Scientist: The target is a MoaD/ThiS family protein from Actinomycetota: MDIPVRLGAGLSRLIGRSQFVVDLPPDATVEDLITFLEDSYPSLASGATRALTVVDGRQVGRTQALSEGEQVSLLLPAAGG

The starting nanobody, numbered sequentially along its chain, is: QVQLQESGGGLVQTGGSLRLSCKASGRTSGVTLMAWSRQAPGKQREFVASIFLRSGRTYYSGSVKGRFTVSRDNAKETVYLQMNDLKPEDSAVYYCAAARPTFSPSKLEEYDYWGRGTQVTVSS

Modelled complex:
């Protein structure tokens, strides 16, 4: 199952890449994607866990199942005023 | 450089079990993923199973899912392939592989380092 991923600037700066496609099993969830990214690039470990996950314009939780081709964005919350 | 050494191959009857080992040595700090592949005579090398060393998360080909189990022992820098309910079609040379960061753990072209292989023969 191919999942297009987009990283926000806070995460993309850690690995030098902002967009890529991840090959996940067909039953994979957001949690599986996050674990996959942390396995592939350990420098993402603290950031990816804290990121907001957006799928098709909606913020989703870690148990949300993913479907083939759904774009997933991982965004670190902005420092707030 | 990373060196990979497979062991544990041999002859086994249909329905039997065998456990392969692969020890990694050398400059292993950049390795995030290890895998098993196999190649039968006259066929292309095919993906069997992989495991991320950090989390232990695993991936399996459809032909072996439910029968084979990949595992790792990071302290020994070793991965294992437990093969149960073996069939004649599982006969092949089994190769260990290792990769630096990749987004495609089931694609053999993503693996940077390869062992010399160990023969598994399943008799009927």
């Amino acid at each position: 199952m191919d999942i297009p991923v987009r990283l926000g600037a806070g995460l993309s700066r850690l690995i030098g890449r902002s967009q890529f496609v991840v090959d996940l099993p067909p039953d994979a969830t957001v949690e599986d994607l996050i674990t996959f990214l942390e396995d592939s690039y350990p420098s993402l470990a603290s950031g990816a866990t804290r990121a907001l996950t957006v799928v098709d314009g909606r913020q989703v939780g870690r148990t949300q199942a993913l479907s083939e081709g759904e774009q997933v964005s991982l965004l670190l919350p902005a420092a707030g005023g | 450089q990373v060196q990979l050494q497979e062991s544990g191959g041999g002859l086994v009857q249909t329905g039997g079990s065998l456990r392969l080992s692969c020890k990694a040595s050398g400059r292993t700090s950049g390795v995030t993923l290890m895998a098993w592949s196999r190649q039968a005579p006259g066929k292309q090398r095919e993906f069997v199973a992989s495991i991320f060393l950090r989390s232990g998360r695993t991936y399996y080909s459809g032909s072996v899912k439910g029968r084979f189990t990949v595992s790792r022992d990071n302290a020994k820098e070793t991965v294992y392939l437990q093969m149960n309910d073996l069939k004649p079609e599982d006969s092949a040379v089994y190769y260990c592989a290792a990769a630096r960061p990749t987004f495609s753990p089931s694609k053999l072209e993503e693996y940077d380092y390869w062992g010399r292989g160990t023969q598994v023969t399943v008799s009927s």

Colleague: Every structure and outcome here comes from a prediction model, with no binding measured.

Scientist: What happens when the binder takes p.Thr32His in CDR1 and p.Phe52Lys in CDR2?

Colleague: Thr32 grazes the target's Asp39 and Ser40, while Phe52 rests against its Phe36 and Asp39. The mutant is predicted to bind more weakly, and the starting sequence remains the working design. No reliable binding pose emerges. Lysine may be a poor substitute for a ring beside the target's Phe36, though histidine could also contribute.

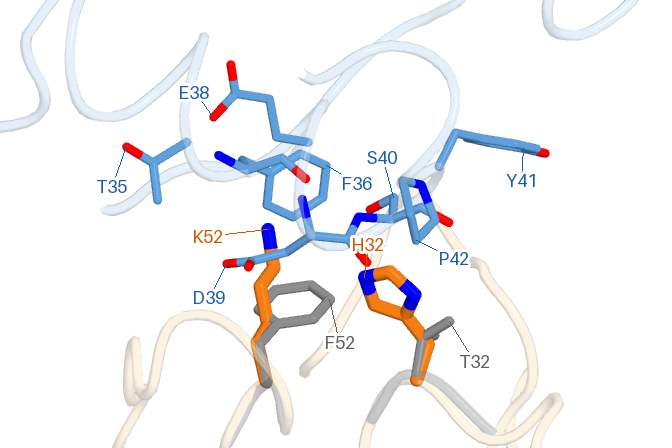
Binder mutations p.Thr32His and p.Phe52Lys, overlaid on the earlier pose near target Phe36, Asp39 and Ser40, with old side chains gray, new ones orange and target residues blue. Dashes in these pictures mark polar contacts in a single prediction; the description keeps to bonds found in a majority of the models.

Scientist: And p.Thr32Val with p.Thr102Val in CDR3?

Colleague: Thr32 has only those light contacts, and Thr102 makes a backbone hydrogen bond to the target's Ser40. This mutant outperforms in silico and becomes the working design. Both valines keep those contacts. Binder Phe52 gains target Ser40, while binder Phe103 loses target Phe36. Valine has threonine's shape without the hydroxyl, which suggests neither hydroxyl is needed, but the contacts don't clearly explain the gain.

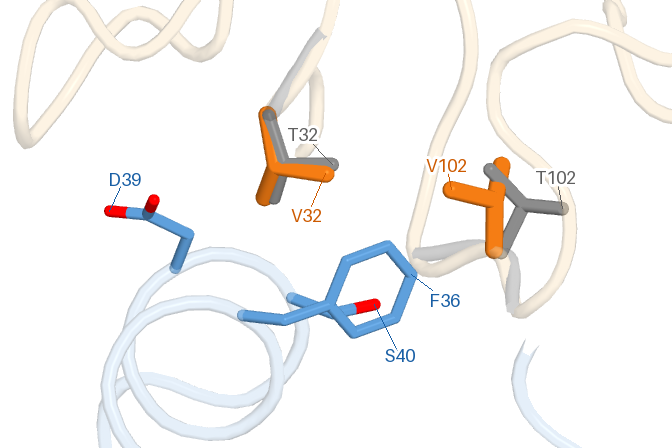
Binder mutations p.Thr32Val and p.Thr102Val with target Phe36, Asp39 and Ser40.

Scientist: What about p.Phe52Tyr and p.Ser55Asp, both in CDR2?

Colleague: Phe52 now lies against the target's Phe36, Asp39 and Ser40, and Ser55 hydrogen-bonds to that same Asp39. The pair is predicted to be severely damaging and is dropped. The model cannot place the mutant confidently. Aspartate would put a negative charge beside the target's Asp39, so repulsion is plausible.

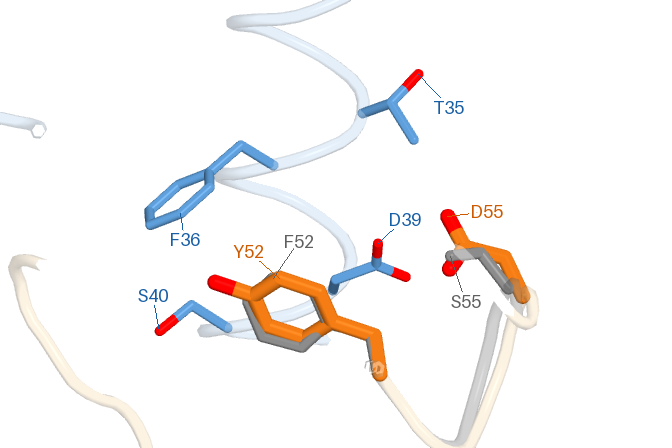
Binder mutations p.Phe52Tyr and p.Ser55Asp, overlaid on the earlier pose near target Phe36 and Asp39.

Scientist: How do p.Phe103Arg and p.Lys107Arg fare in CDR3?

Colleague: Phe103 contacts the target's Arg17, Phe20, Val22 and Tyr41, and pairs backbone to backbone with its Asp23. Lys107 has no lasting contact. Tighter binding is predicted, so both mutations enter the working design. Arg103 keeps the backbone bond, lies along target Val21 and Val22, and forms a salt bridge with target Asp2. Binder Ser104 gains a hydrogen bond to target Asp23, while Arg107 finds no steady partner. The new polar contacts may outweigh the losses, which include binder Phe52's packing and Val102's bond at target Ser40.

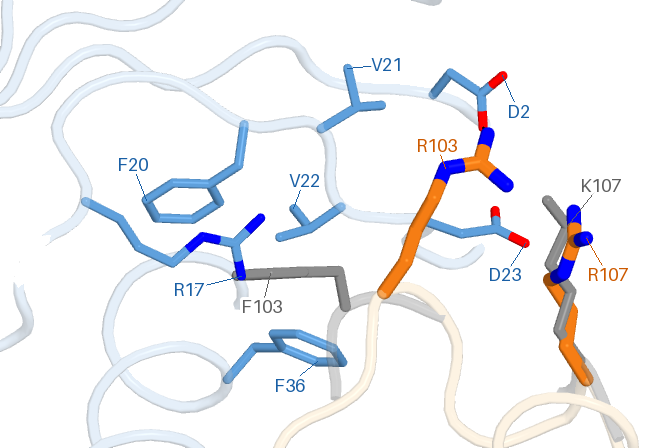
Binder mutations p.Phe103Arg and p.Lys107Arg with target Asp2, Phe20, Val21, Val22 and Asp23.

Scientist: What do p.Ser55Ala and p.Arg57Asp do in CDR2?

Colleague: Ser55 bonds to the target's Asp39. Arg57 forms a salt bridge with the target's Asp32 and leans on its Thr35. The mutant underperforms badly in silico and is set aside. It has no dependable pose, perhaps because it removes a hydroxyl and reverses a charge, both facing an acidic surface.

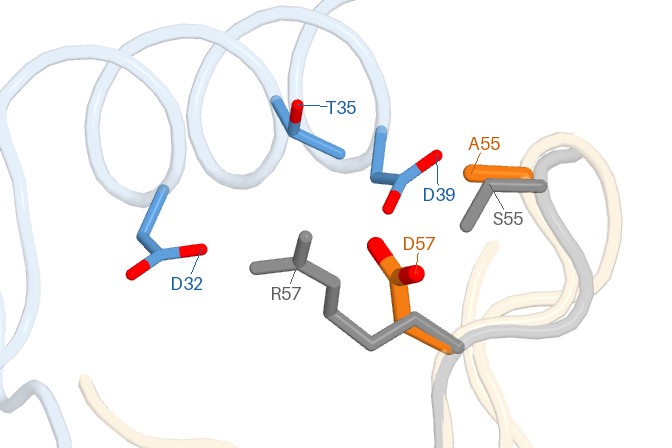
Binder mutations p.Ser55Ala and p.Arg57Asp, overlaid on the earlier pose near target Asp32, Thr35 and Asp39.

Scientist: Suppose p.Arg54Phe in CDR2 comes with p.Ser104Leu in CDR3?

Colleague: Arg54 forms salt bridges with Glu38 and Asp39 on the target's helix and hydrogen-bonds to that glutamate's backbone. Ser104 bonds to target Asp23. Predicted binding is much weaker, and neither mutation is kept. The pose becomes uncertain, probably because hydrophobic side chains cannot satisfy those carboxylates.

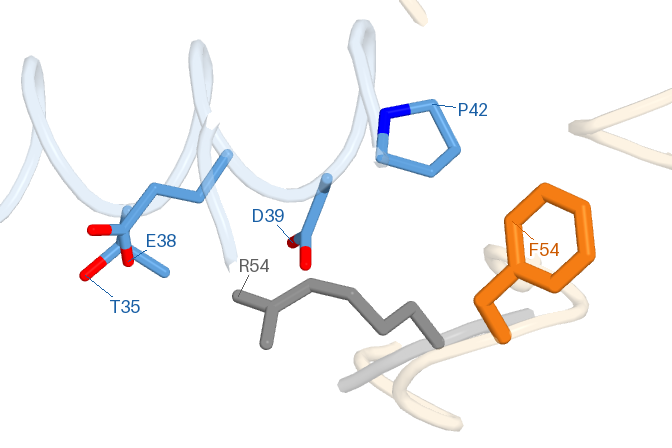
Binder mutation p.Arg54Phe with target Glu38 and Asp39.

Scientist: What of p.Val102His with p.Arg103Val?

Colleague: Val102 brushes the target's Phe36 and Ser40. Arg103 bridges to target Asp2 and follows the strand from Val21 to Asp23. These mutations are predicted to be highly damaging, so the working design stands. His102 only skims target Ser40 and Tyr41, and Val103 skims target Phe36 and Ser40. The salt bridge and backbone pairing vanish, as does binder Ser104's hydrogen bond, suggesting that CDR3 loses its grip on the strand.

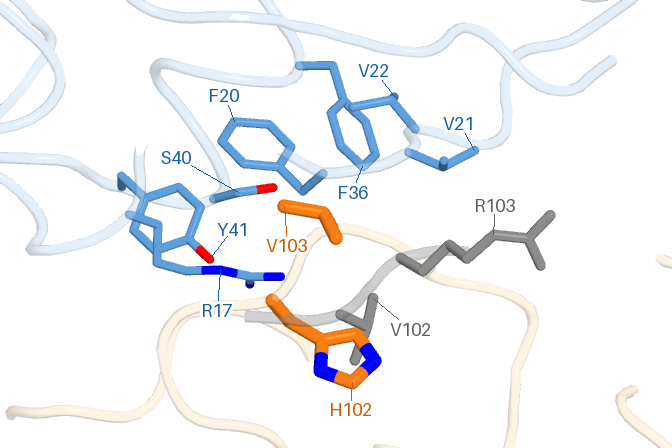
Binder mutations p.Val102His and p.Arg103Val with target Val21, Val22, Phe36, Ser40 and Tyr41.

Scientist: And p.Arg54Asp with p.Pro101Glu?

Colleague: Arg54 pairs with the target's Glu38 and Asp39, and Pro101 in CDR3 sits against target Ser40 and Tyr41. In silico the mutant underperforms by a wide margin and is discarded. No convincing complex forms. Adding two negative charges near an acidic helix probably turns attraction into repulsion.

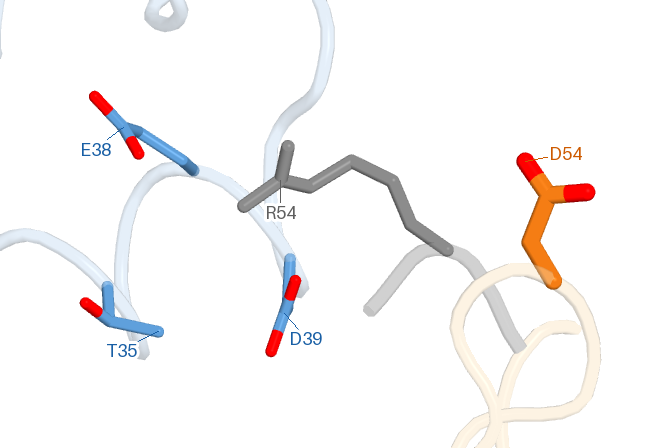
Binder mutation p.Arg54Asp with target Thr35, Glu38 and Asp39.

Scientist: What follows from p.Tyr59Met in CDR2 and p.Pro105Lys in CDR3?

Colleague: Tyr59 covers the target's Pro25, and Pro105 meets its Phe36. The mutant is predicted to bind far more weakly and goes no further. Its placement is unreliable. Both ring-to-ring contacts give way to flexible side chains, and losing proline may also loosen CDR3.

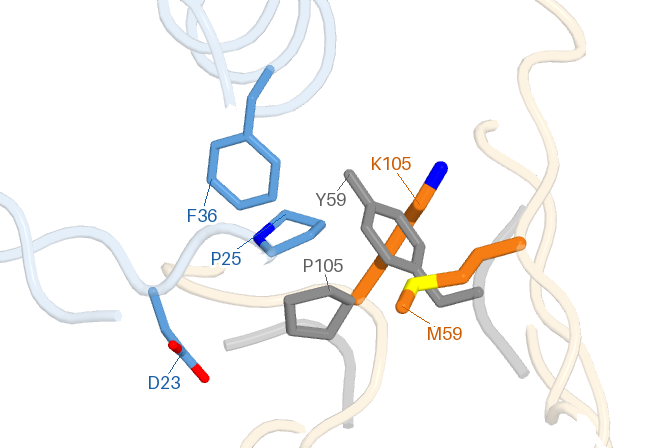
Binder mutations p.Tyr59Met and p.Pro105Lys with target Pro25 and Phe36.

Scientist: How about p.Arg54His and p.Arg103Pro?

Colleague: Arg54 holds the target's Glu38 and Asp39, while Arg103 engages its Asp2, Val21, Val22 and Asp23. The prediction is that this pair is very damaging, and it is left behind. No trustworthy pose remains. Histidine is shorter than arginine and mostly neutral, and proline, which lacks a backbone NH, could disrupt pairing with the target strand.

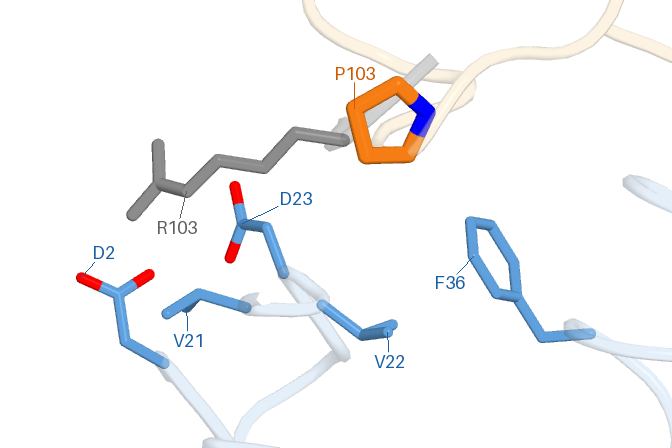
Binder mutation p.Arg103Pro with target Asp2, Val21, Val22 and Asp23.

Scientist: What does p.Phe52Tyr do alongside p.Arg103Asn?

Colleague: Phe52 touches the target's Phe36 and Asp39, and Arg103 has its strand contacts and the bridge to target Asp2. The mutant underperforms in silico, leaving the working design as it is. Tyr52 keeps both contacts. Asn103 retains the backbone pairing, touches target Val21 and bonds to its backbone, but loses target Asp2 and Val22. Shorter reach may be the cost, although tyrosine could share the blame.

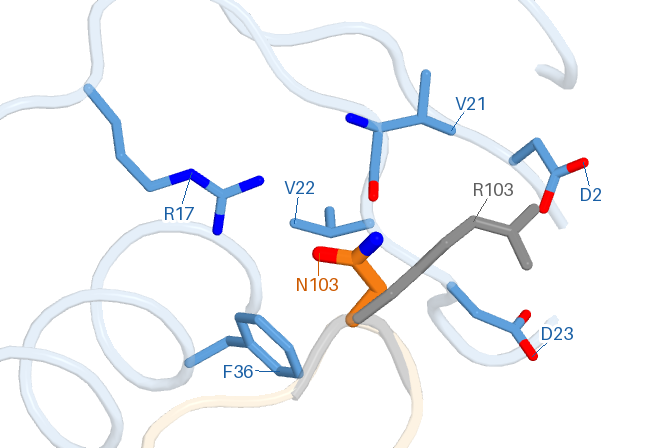
Binder mutation p.Arg103Asn with target Asp2, Val21, Val22 and Asp23.

Scientist: And p.Phe52Glu with p.Ser55Gly?

Colleague: Phe52 lies on the target's Phe36 and Asp39, and Ser55 bonds to the latter. Far weaker binding is predicted, so both are dropped. The model settles on no clear pose. Glutamate likely repels target Asp39, and glycine has no hydroxyl to offer it.

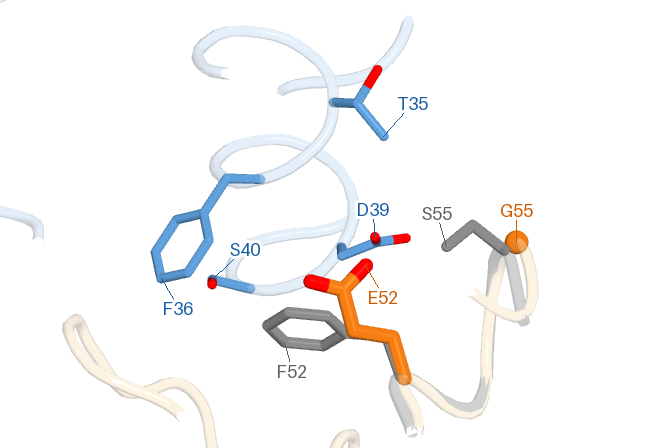
Binder mutations p.Phe52Glu and p.Ser55Gly, overlaid on the earlier pose near target Phe36 and Asp39.

Scientist: What if p.Phe52Tyr is paired with p.Ser104Gln?

Colleague: Phe52 contacts the target's Phe36 and Asp39, while Ser104 nestles against its Asp23 with a hydrogen bond. The combination is predicted to be damaging and isn't adopted. Tyr52 keeps only target Asp39, and Gln104 touches target Asp23 without bonding, perhaps being too long to align. Either loss could matter.

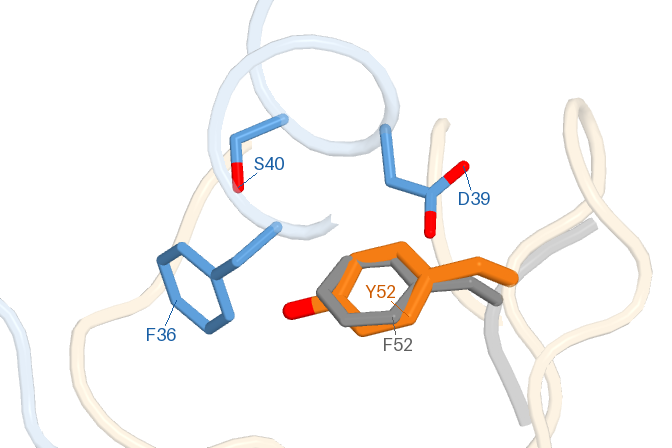
Binder mutation p.Phe52Tyr with target Phe36, Asp39 and Ser40.

Scientist: Where do p.Arg57Gln and p.Arg103Met lead?

Colleague: Arg57 bridges to the target's Asp32 and touches its Thr35. Arg103 bridges to target Asp2 and runs along the strand. This mutant is predicted to bind much more tightly and becomes the working design. Both salt bridges go, and Gln57 merely grazes target Asp39. Met103 keeps the backbone pairing and settles against target Arg17, Phe20 and Tyr41. Binder Val32 gains target Pro42, and binder Phe52 and Val102 recover their contacts with target Ser40. Flexible, nonpolar methionine may fit among the aromatic rings and seat the binder better, but its share cannot be separated from glutamine's.

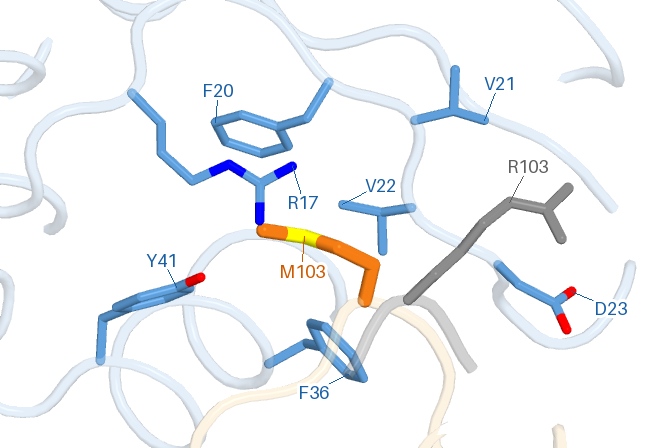
Binder mutation p.Arg103Met with target Arg17, Phe20, Asp23 and Tyr41.

Scientist: What comes of p.Phe52Ala and p.Tyr59Lys?

Colleague: Phe52 spans the target's Phe36, Asp39 and Ser40, and Tyr59 rests on its Pro25. The mutant heavily underperforms in silico and isn't kept. Its pose is unresolved, plausibly because CDR2 loses two broad aromatic packing surfaces.

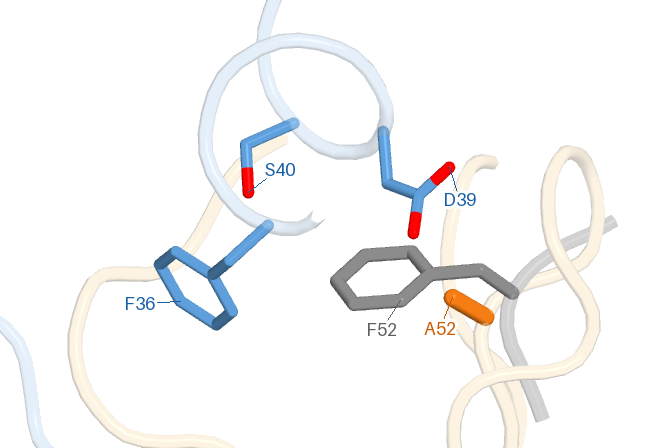
Binder mutation p.Phe52Ala with target Phe36, Asp39 and Ser40.

Scientist: And p.Phe52Trp with p.Ser55Asn?

Colleague: Both original residues meet the target's Asp39, Phe52 by packing and Ser55 by hydrogen bonding. The mutations are predicted to be strongly damaging, and the working design is unchanged. No credible pose appears. The replacements are chemically similar but larger, so they may crowd the target's helix.

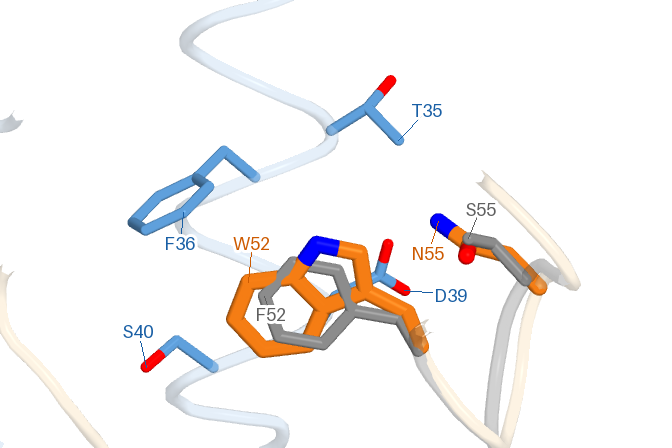
Binder mutations p.Phe52Trp and p.Ser55Asn, overlaid on the earlier pose near target Phe36, Asp39 and Ser40.

Scientist: What about p.Ser104Tyr with p.Pro105Ala?

Colleague: Ser104 bonds to the target's Asp23, and Pro105 leans on its Phe36. Binding is predicted to be much weaker, so neither carries forward. Tyr104 lies against target Val21 and Asp23 without the hydrogen bond, and Ala105 still reaches target Phe36. Binder Tyr59 gains that ring too, while binder Val32 loses target Pro42. The missing bond and a less rigid loop are both possible causes.

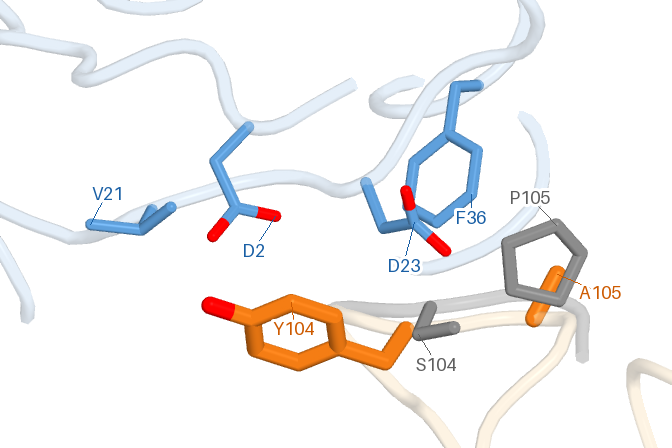
Binder mutations p.Ser104Tyr and p.Pro105Ala with target Val21, Asp23 and Phe36.

Scientist: How do p.Val102Ser and p.Ser104Leu compare?

Colleague: Val102 makes a backbone hydrogen bond to the target's Ser40, and Ser104 bonds to its Asp23. In silico this mutant greatly underperforms, and it is dropped. Ser102 preserves its bond, but Leu104 only brushes target Val21 and Asp23. Binder Met103 trades target Arg17 for Phe36 and Leu37, and binder Tyr59 also picks up target Phe36. Losing the hydroxyl at binder position 104 may let the loop shift.

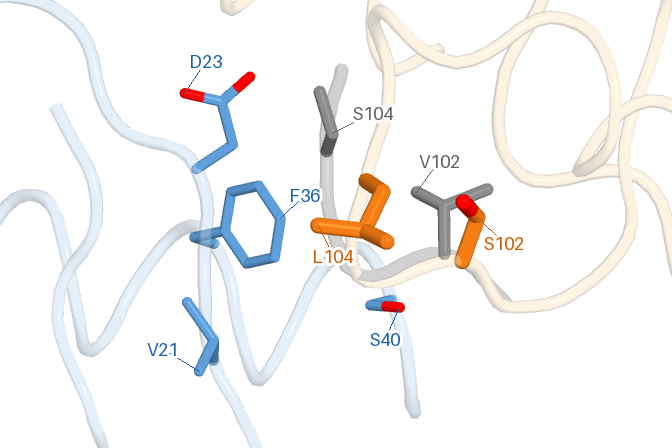
Binder mutations p.Val102Ser and p.Ser104Leu with target Val21, Asp23, Phe36 and Ser40.

Scientist: And p.Val32Leu with p.Arg54Ser?

Colleague: Val32 fits against the target's Ser40 and Pro42, and Arg54 pairs with its Glu38 and Asp39. The mutant is predicted to bind far more weakly and is not retained. It lacks a reliable pose. Serine cannot supply arginine's charge or reach, which seems the likelier problem, though leucine's bulk may add to it.

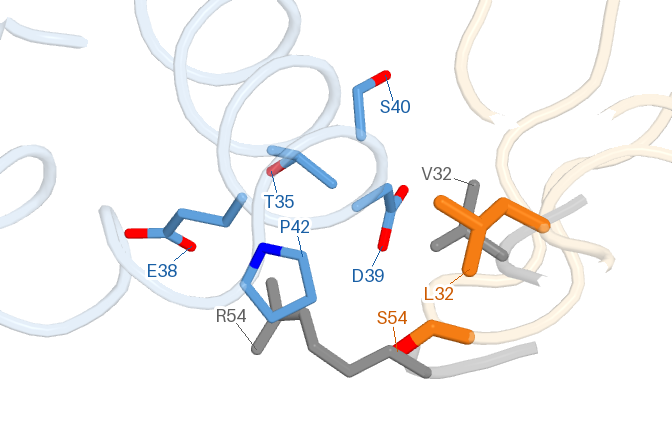
Binder mutations p.Val32Leu and p.Arg54Ser with target Glu38, Asp39, Ser40 and Pro42.

Scientist: Which design comes out best overall?

Colleague: The one carrying p.Thr32Val, p.Arg57Gln, p.Thr102Val, p.Phe103Met and p.Lys107Arg: QVQLQESGGGLVQTGGSLRLSCKASGRTSGVVLMAWSRQAPGKQREFVASIFLRSGQTYYSGSVKGRFTVSRDNAKETVYLQMNDLKPEDSAVYYCAAARPVMSPSRLEEYDYWGRGTQVTVSS

It is predicted to bind much more tightly than the starting nanobody, with a confidently modelled interface in which binder Arg107 also forms a salt bridge with target Asp23.

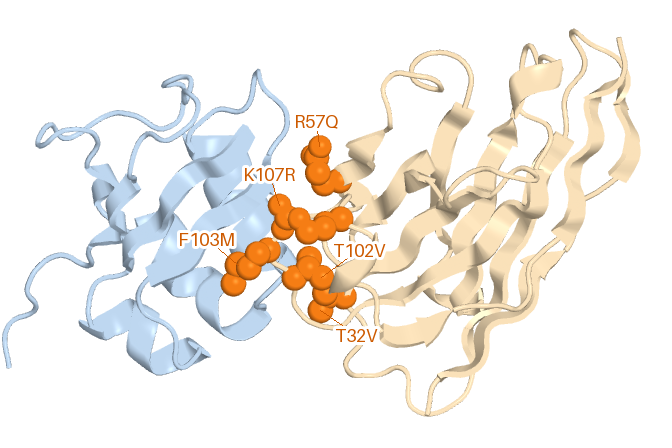
The final complex, with the target pale blue, the binder pale orange and the side chains that differ from the start as orange spheres.

Scientist: So what does this target want from a binder?

Colleague: Against the target's helix, the predictions favor binder Arg54 for Glu38 and Asp39, a small hydrogen-bonding Ser55 for Asp39, and Phe52 for packing on Phe36. Along the target's strand, they favor a backbone bond from binder position 103 to Asp23, with Ser104 bonding to the same residue. Methionine at 103, reaching target Phe20 and Tyr41, does best in combination with binder Gln57, so salt bridges to target Asp2 and Asp32 appear dispensable. Binder Val32, Tyr59, Pro101, Val102 and Pro105 supply the surrounding fit.

Because every mutation comes in a pair, these individual preferences are inferences. The predictions argue against acidic residues facing the target's helix, any of the tried replacements for binder Phe52 or Arg54, larger side chains at binder positions 55 and 104, and changes that break CDR3's backbone pairing with the target.